User: What is the target?

Reply: It is a protein from the Microgenomates group that contains a transcription elongation factor GreA/GreB N-terminal domain, and the sequence studied may be just one domain of it.

User: Where is the site? The binder is an antibody Fv, and these are the sequences.

Target: MNKNVKQEKLKLWKKQQAELEEQLSLAMVKKGEAAQEGDLRENAKYQDAAEQADLLSARLNNIQKMIKELEQNG

Starting design: VH: QVQLVQSGAEVKKPGASVKVSCKASGYTFTDDYINWVRQAPGQGLEWMGNINPKNGKTNYNEKFKNRVTMTRDTSTSTVYMELSSLRSEDTAVYYCARLGVGGFDYWGQGTLVTVSS VL: DIVMTQSPDSLAVSLGERATINCKSSQSLLNDVIQKNFLTWYQQKPGQPPKLLIYWDSIRESGVPDRFSGSGSGTDFTLTISSLQAEDVAVYYCQNQYRYPLTFGGGTKVEIK

Backbone model:
């Protein structure tokens, strides 16, 4: 893998990381807001936000690791 | 190299249970969710659920929630999927797969489970 | 559950010609904050596990040839193989990566005409 291909991958992955961080932040806010409500409709909002936070966190963890490994490995 | 190696083929009778293993190597086992996907002969792919190896949290497809159990053993870097009360329609190849940034980026070789009387 | 519907079930395409595979979701897969569709495409050859081709509807996985491209709008997605090669004979699956359960389409078998 040449230097230019490595730098293009890092640029893409760092952009994806920033996008996922923005989305996770919003999902966490929605989760916190829904947790303050007690009716059945608010429980559905909580479950939706919690699922999204779960999926986004898993993906964010993966891309953070991929970036770290690429930066450390020659 | 990231690698997922599954246990060997199984033949079971209706009403029995099966437990399939998936051993991970080449990455930090606790970092990435492991998903289970099955494929009946000549059919498409069906997502069964996943597990977070860090804390053991699971998400099951509602279709299987009363029959499937997913567990992990961090000391051996292995996840397990157990399916109980087997029926003939559970005959399938069962895959484990790692969740990447946007999809399942590494897959096990598959485990054929045959349910026949 | 989000239902994923692929069409056609199968298609035959001459070598070097374009293959087009469609996938429709019963709910939007668009993350409207980052404007990305969480839709994934896989290729599966006989006797092998699926291989990840494209994620976030249009981003090619590393090592996937550029003749594979994806596009879509919230519920309607297309995988295009711009010049079919012999090694592209396979079944192609779309997958919802937006919400649990992470459902798959029924598959599209691509053959050489």
């Amino acid at each position: 893998m040449n230097k230019n291909v490595k730098q293009e991958k890092l640029k893409l992955w760092k952009k994806q990381q920033a996008e996922l961080e923005e989305q996770l932040s919003l999902a966490m806010v929605k989760k916190g807001e829904a947790a303050q409500e007690g009716d059945l409709r608010e429980n559905a909002k909580y479950q939706d936000a919690a699922e999204q936070a779960d999926l986004l966190s898993a993906r964010l963890n993966n891309i953070q690791k991929m970036i770290k490994e690429l930066e450390q490995n020659g | 190299q990231v690698q997922l190696v599954q246990s060997g083929a199984e033949v079971k009778k209706p009403g029995a249970s099966v437990k399939v293993s998936c051993k991970a190597s080449g990455y930090t086992f606790t970092d990435d969710y492991i998903n289970w996907v099955r494929q009946a002969p000549g059919q498409g792919l069906e997502w069964m659920g996943n597990i977070n190896p860090k804390n053991g949290k699971t998400n099951y497809n509602e279709k299987f929630k009363n029959r499937v159990t997913m567990t992990r053993d961090t000391s051996t870097s292995t996840v397990y999927m157990e399916l109980s009360s087997l029926r003939s329609e559970d005959t399938a190849v069962y895959y484990c797969a790692r969740l990447g940034v946007g999809g399942f980026d590494y897959w096990g070789q598959g485990t054929l489970v045959t349910v026949s009387s | 559950d989000i239902v994923m519907t692929q069409s056609p079930d199968s298609l035959a395409v001459s070598l070097g010609e374009r293959a087009t595979i469609n996938c429709k979701s019963s709910q939007s897969l668009l993350n409207d904050v980052i404007q990305k569709n969480f839709l994934t495409w896989y290729q599966q050859k006989p006797g092998q596990p699926p291989k990840l081709l494209i994620y976030w509807d249009s981003i090619r996985e590393s090592g996937v040839p550029d003749r594979f491209s994806g596009s879509g709008s919230g519920t309607d997605f297309t995988l295009t193989i711009s010049s079919l090669q012999a090694e592209d004979v396979a079944v192609y699956y779309c997958q919802n990566q937006y919400r649990y359960p992470l459902t798959f389409g029924g598959g599209t078998k691509v053959e050489i005409k």

Reply: The site is a helical surface, formed by residues from Lys9 to Lys30 and from Asp48 to Met66. Heavy and light chain residues carry the prefixes H: and L:, target residues carry none, and numbering runs sequentially along each chain. All structures and binding effects here are computed, not measured.

User: Will the target be bound less tightly with glutamate in place of H:Val101 and methionine in place of L:Ile59?

Reply: Yes, less tightly, by prediction. H:Val101, in CDR-H3, rests against Ile63 and hydrogen-bonds to Asn62 through its backbone, while L:Ile59, in CDR-L2, only grazes Leu12 and Gln16. The mutant cannot be placed reliably. A charge beside greasy Ile63 may be costly, but the two mutations are not separated.

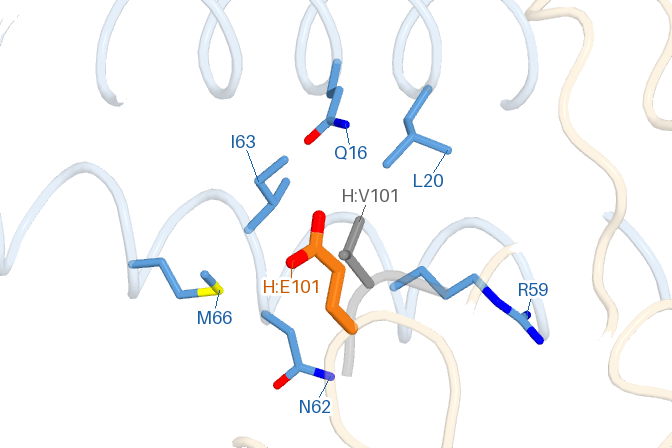
Glutamate in place of H:Val101 near Asn62 and Ile63, with the old side chain gray, the new one orange and target residues blue. These views use one predicted model apiece and draw its polar contacts as dashes; the text follows the consensus of the predictions, so the two can differ.

User: True or false: with isoleucine in place of H:Tyr33 and leucine in place of L:Ile34, the binder no longer binds as well as the running best.

Reply: False; it is predicted to bind about as well. In CDR-H1, H:Ile33 keeps the tyrosine's contact with Ala58 but gives up its packing and hydrogen bond with Asp54. In CDR-L1, L:Leu34 still meets Glu19 and Gln23 and adds Glu22. The changes may offset each other, and neither is kept.

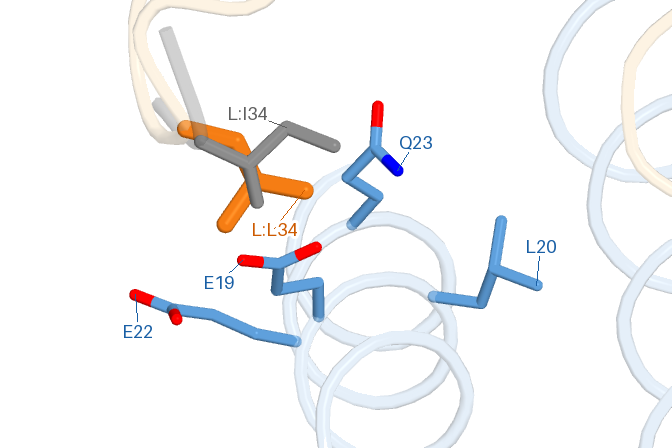
Leucine in place of L:Ile34, with Glu19, Glu22 and Gln23.

User: Explain what histidine in place of H:Val101 does to binding.

Reply: It enhances predicted binding. Histidine retains valine's Ile63 contact and backbone bond to Asn62, then adds packing against Arg59 and a side-chain hydrogen bond to Asn62. A flat ring with polar nitrogens seems to suit this partly greasy, partly polar spot. This mutant becomes the running best.

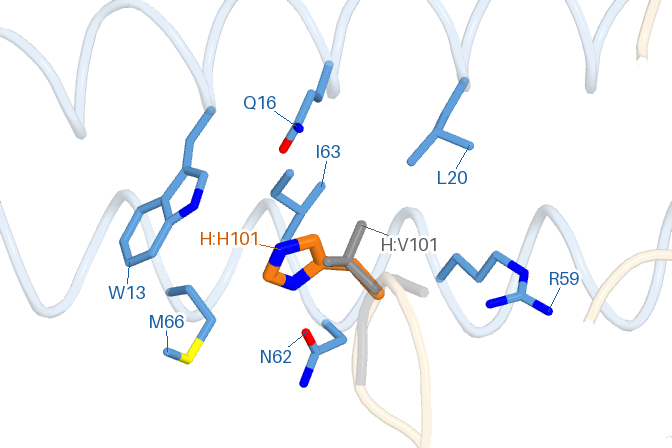
Histidine in place of H:Val101, with Arg59, Asn62 and Ile63.

User: Will the target be bound less tightly with isoleucine in place of L:Val33 and glutamate in place of L:Gln97?

Reply: No, more tightly, the predictions say. The larger L:Ile33, in CDR-L1, adds Gln23 to valine's contacts with Glu22 and Leu26. In CDR-L3, L:Glu97 keeps only the backbone bond among glutamine's contacts with Arg59, though its charge could complement the arginine. Neither can be credited alone, and both are carried forward.

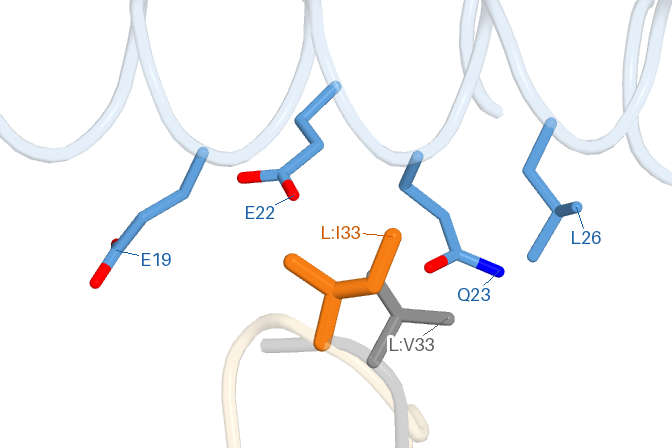
Isoleucine in place of L:Val33, with Glu22, Gln23 and Leu26.

User: True or false: with phenylalanine in place of L:Leu102, the binder no longer binds as well as the running best.

Reply: False; it is expected to bind better. Both side chains meet Leu55 from CDR-L3, and the broader ring may cover it more fully. Elsewhere, H:Asp31 gains a salt bridge to Lys65, H:His101 a backbone bond to Arg59 and L:Ile33 a contact with Ala27, while H:Tyr33 lets go of Asp54. This is the new running best.

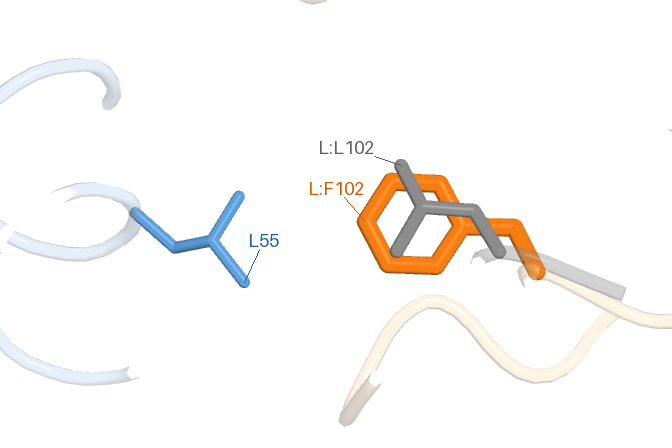
Phenylalanine in place of L:Leu102, beside Leu55.

User: Explain what tyrosine in place of H:Asp31 and arginine in place of L:Phe102 do to binding.

Reply: They severely impair predicted binding. H:Asp31, in CDR-H1, pairs with Lys65 and bonds to Asn61 through its backbone, and L:Phe102 covers Leu55. The mutant has no dependable modelled arrangement. Tyrosine cannot form that salt bridge and arginine brings charge to a hydrophobic contact, so either could contribute.

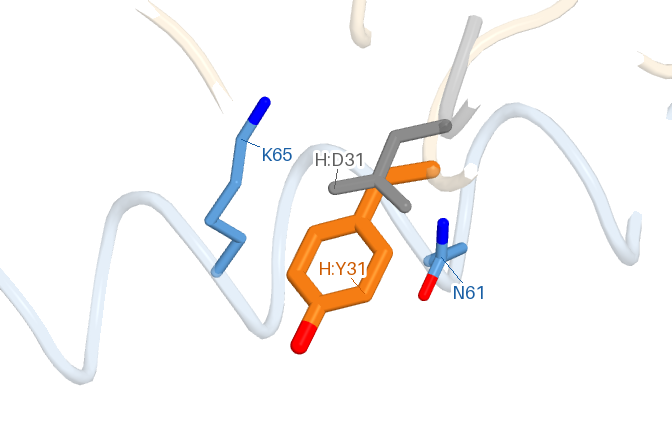
Tyrosine in place of H:Asp31, with Asn61 and Lys65.

User: Will the target be bound less tightly with glycine in place of H:Asp31 and methionine in place of L:Tyr98?

Reply: No, about equally tightly in the prediction. Glycine loses the bonds to Lys65 and Asn61, but H:Thr28 gains a backbone bond to Lys65 and H:Tyr33 regains its bond to Asp54, perhaps compensating. In CDR-L3, L:Met98 holds Gln52 through its backbone just as tyrosine does. The running best stays.

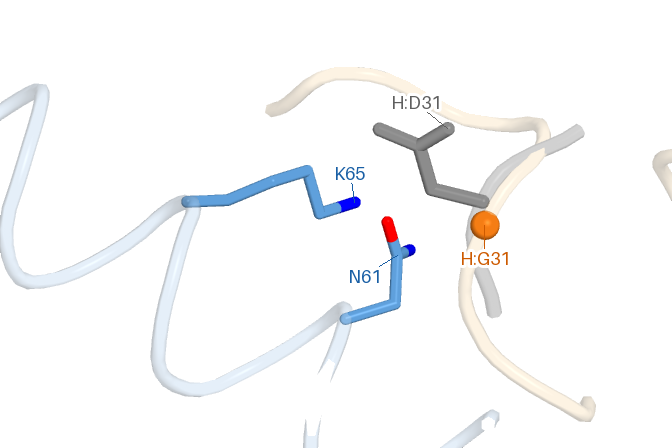
Glycine in place of H:Asp31, with Asn61 and Lys65.

User: True or false: with aspartate in place of H:His101 and glutamate in place of L:Ile59, the binder no longer binds as well as the running best.

Reply: True, it is predicted to bind far less well. In the running best, H:His101 nestles among Arg59, Asn62, Ile63 and Met66, whereas L:Ile59 is peripheral. The mutant finds no convincing position. Losing the ring is the likelier cause, though this pair cannot establish that.

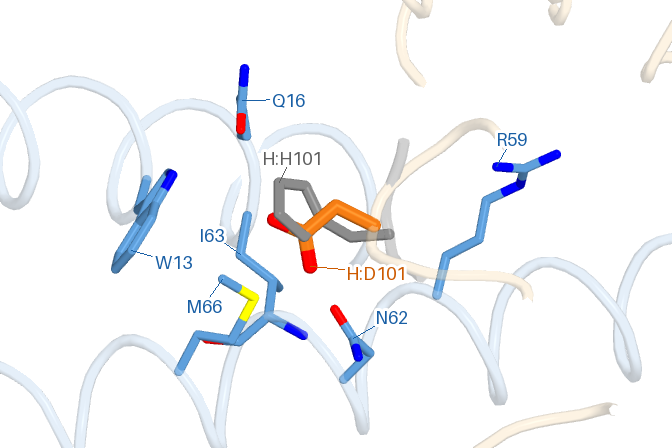
Aspartate in place of H:His101 near Arg59, Asn62 and Ile63, with the mutant laid onto the earlier design's pose.

User: Explain what methionine in place of L:Ile33 does to binding.

Reply: It impairs predicted binding. In the running best, isoleucine lies against Ala27, Lys30 and Ala49; methionine lies against Glu22 and Leu26 instead, and neighbouring L:Ile34 leaves Gln52 and Leu56. A flexible, unbranched side chain may anchor CDR-L1 less well. The mutation is dropped.

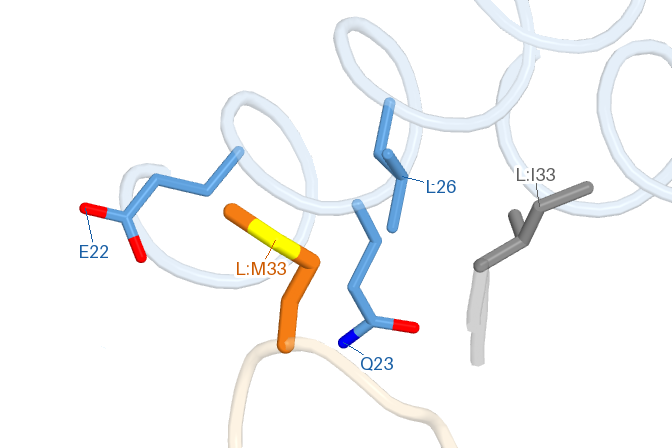
Methionine in place of L:Ile33 near Glu22, Gln23 and Leu26, with the old binder laid onto the new pose.

User: Will the target be bound less tightly with only aspartate in place of H:His101?

Reply: Yes, far less tightly, by prediction. No trustworthy complex emerges, so this mutation suffices without the one at L:Ile59. Despite nearby Arg59, a short acid probably cannot replace histidine's packing and is hard to bury beside Ile63 and Met66. That also fits the glutamate mutant.

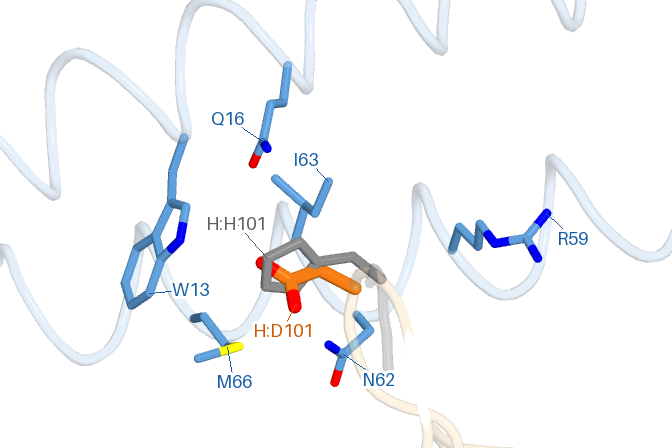
Aspartate in place of H:His101, with Arg59, Asn62, Ile63 and Met66.

User: True or false: with phenylalanine in place of L:Tyr55, the binder no longer binds as well as the running best.

Reply: True, its computed binding is much weaker. This framework tyrosine leans on Gln16 and hydrogen-bonds to it, while phenylalanine only brushes it. CDR-L1 also loses contacts with Ala27 and Lys30. The hydroxyl seems to help position the light chain, so tyrosine stays.

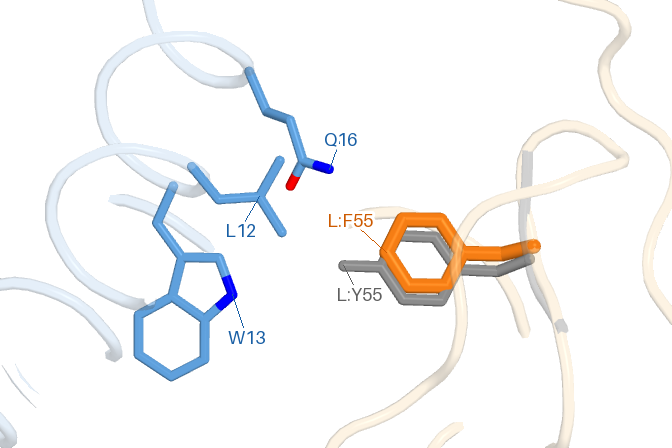
Phenylalanine in place of L:Tyr55, with Leu12, Trp13 and Gln16.

User: Explain what tryptophan in place of H:Leu99 does to binding.

Reply: It greatly impairs predicted binding. This CDR-H3 leucine skims Leu55 and Arg59. Tryptophan makes real contact with Leu55, but H:His101 loses its Arg59 packing and backbone bond to Asn62, and H:Asp32 loses its bond to Asn62. The bulky ring probably displaces more useful neighbours.

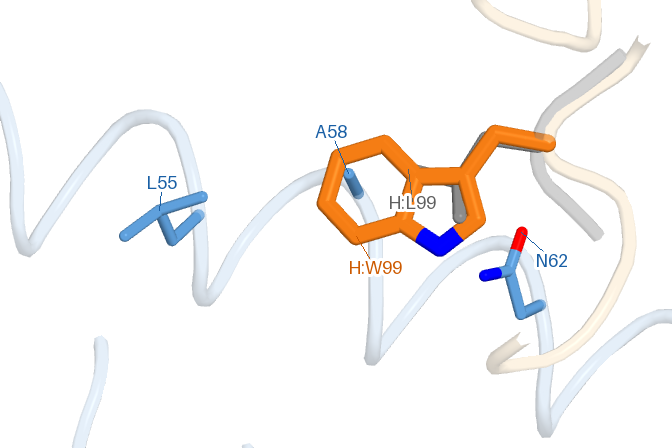
Tryptophan in place of H:Leu99 near Leu55, Ala58 and Asn62, with the old binder laid onto the new pose.

User: Will the target be bound less tightly with glutamine in place of L:Phe38?

Reply: Yes, it is expected to be bound far less tightly. The CDR-L1 phenylalanine sits against Leu20, Leu56 and Arg59, whereas glutamine scarcely reaches Arg59. L:Ile33 and L:Ile34 lose contacts too. A polar amide seems a poor match for these leucines.

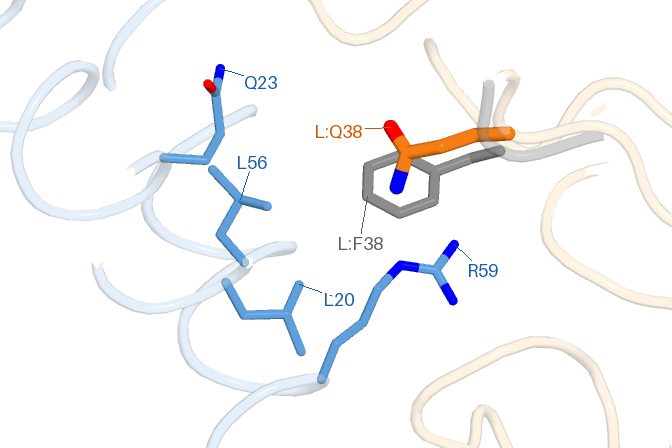
Glutamine in place of L:Phe38, with Leu20, Leu56 and Arg59.

User: True or false: with leucine in place of L:Phe38, the binder no longer binds as well as the running best.

Reply: True, it binds far less well in the prediction. Leucine makes no lasting contact with the target, and L:Asp32 loses its salt bridge to Lys30. Hydrophobicity alone appears insufficient; the ring's reach and flat shape probably matter.

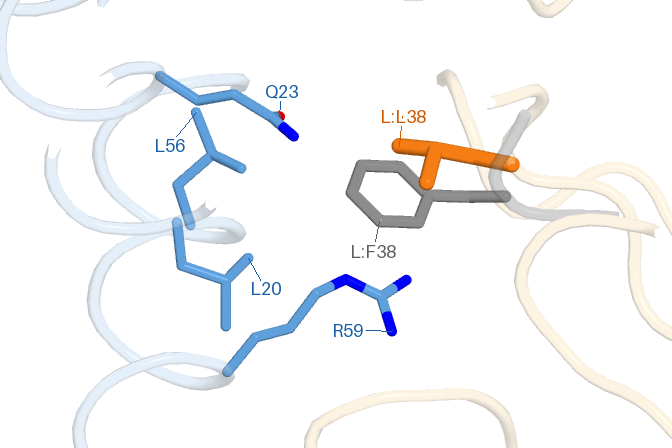
Leucine in place of L:Phe38, with Leu20, Leu56 and Arg59.

User: Explain what leucine in place of both L:Ile34 and L:Phe102 does to binding.

Reply: It sharply impairs predicted binding. L:Leu34 faces Glu19 and Gln23 rather than isoleucine's Gln52 and Leu56, and L:Leu102 hardly meets Leu55. The H:Lys57 salt bridge to Asp54 also goes. Undoing the beneficial phenylalanine probably contributes, but the share of L:Leu34, tolerated in an earlier pair, is unknown.

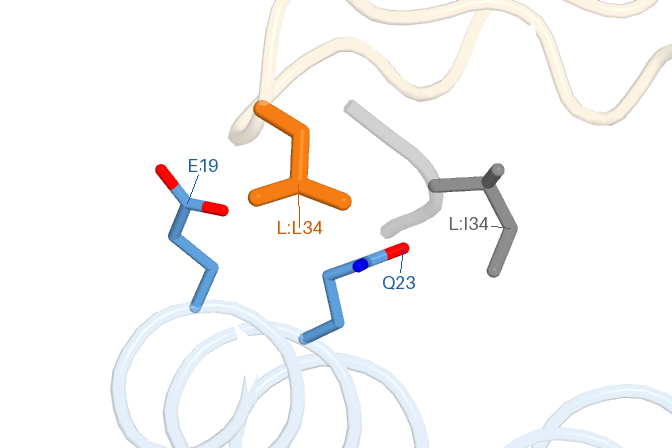
Leucine in place of L:Ile34 near Glu19 and Gln23, with the old binder laid onto the new pose.

User: Will the target be bound less tightly with isoleucine in place of L:Phe38 and glutamate in place of L:Ile59?

Reply: Yes, much less tightly, as modelled. L:Ile38 loses Leu20 and Leu56 and only grazes Arg59, while L:Glu59 stays as marginal as the isoleucine it replaces. The other L:Phe38 mutants point to the missing ring, though the glutamate may contribute.

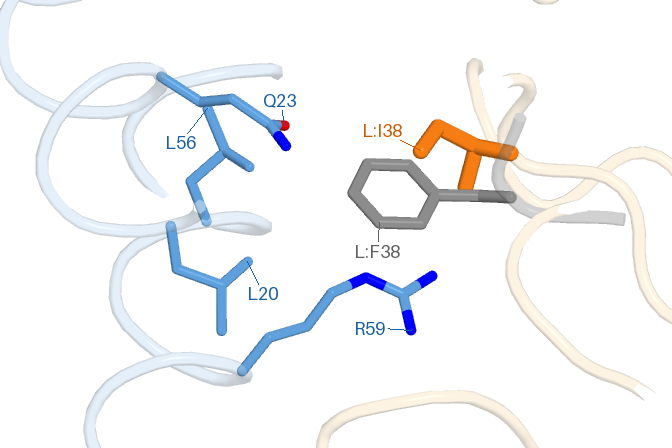
Isoleucine in place of L:Phe38, with Leu20, Leu56 and Arg59.

User: True or false: with tyrosine in place of L:Glu97, the binder no longer binds as well as the running best.

Reply: True, predicted binding falls steeply. In the running best, glutamate forms a salt bridge with Arg59 as well as a backbone bond. Tyrosine keeps only the latter, and H:His101 loses its own backbone bond to Arg59. Both the lost charge and the added bulk may unsettle this region.

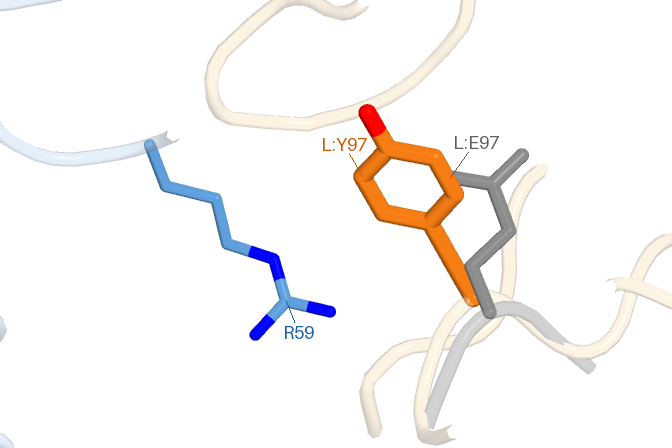
Tyrosine in place of L:Glu97, beside Arg59.

User: Explain what leucine in place of H:Lys57 and proline in place of H:Gly100 do to binding.

Reply: They strongly impair predicted binding. In CDR-H2, leucine gives up the Asp54 salt bridge and finds no stable partner. Proline, like glycine, merely skirts Arg59 and Asn62, but adjacent H:His101 loses its hydrogen bonds to Asn62, perhaps because proline constrains CDR-H3. Neither mutation can be blamed alone.

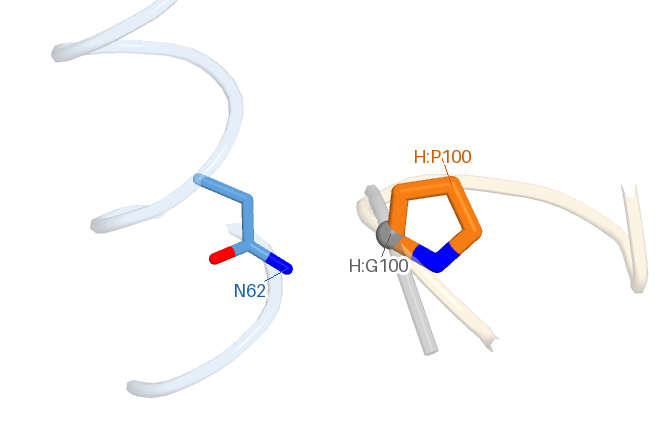
Proline in place of H:Gly100, beside Asn62.

User: Which design is best overall?

Reply: The one carrying H:His101, L:Ile33, L:Glu97 and L:Phe102. It is predicted to bind far better than the starting design, with a confidently modelled interface.

Final design: VH: QVQLVQSGAEVKKPGASVKVSCKASGYTFTDDYINWVRQAPGQGLEWMGNINPKNGKTNYNEKFKNRVTMTRDTSTSTVYMELSSLRSEDTAVYYCARLGHGGFDYWGQGTLVTVSS VL: DIVMTQSPDSLAVSLGERATINCKSSQSLLNDIIQKNFLTWYQQKPGQPPKLLIYWDSIRESGVPDRFSGSGSGTDFTLTISSLQAEDVAVYYCQNEYRYPFTFGGGTKVEIK

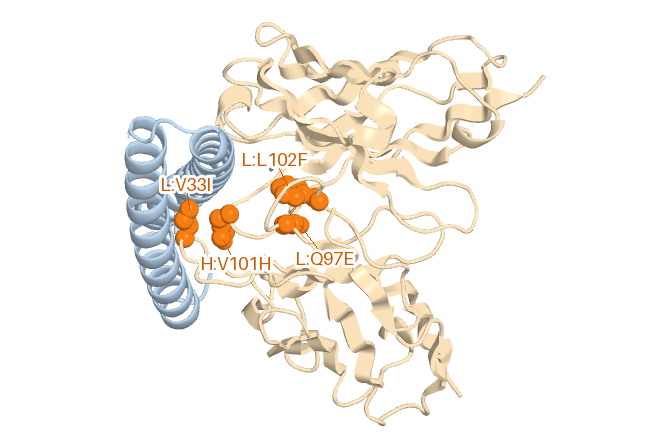
The whole final complex, with the target pale blue, the binder pale orange and side chains that differ from the start as orange spheres.

User: What does this target want from a binder?

Reply: The predictions favor rings around Arg59 and the nearby hydrophobic residues: H:His101 to pack against Ile63 and Met66 while bonding to Asn62, L:Phe38 against Leu20 and Leu56, and L:Phe102 against Leu55. They also favor the hydroxyl of L:Tyr55 at Gln16, the acid of L:Glu97 at Arg59, and branched L:Ile33 near Ala27 and Lys30. H:Lys57 pairs with Asp54, although its value is not isolated, and H:Asp31 and L:Tyr98 appear more forgiving.

They disfavor an acid replacing H:His101, smaller nonaromatic side chains replacing L:Phe38, methionine replacing L:Ile33, tyrosine replacing L:Glu97 and great bulk replacing H:Leu99. Proline replacing H:Gly100 and arginine replacing L:Phe102 are suspect, but appear only in pairs. A new contact is unlikely to help if it dislodges the CDR-H3 and CDR-L1 contacts already in place.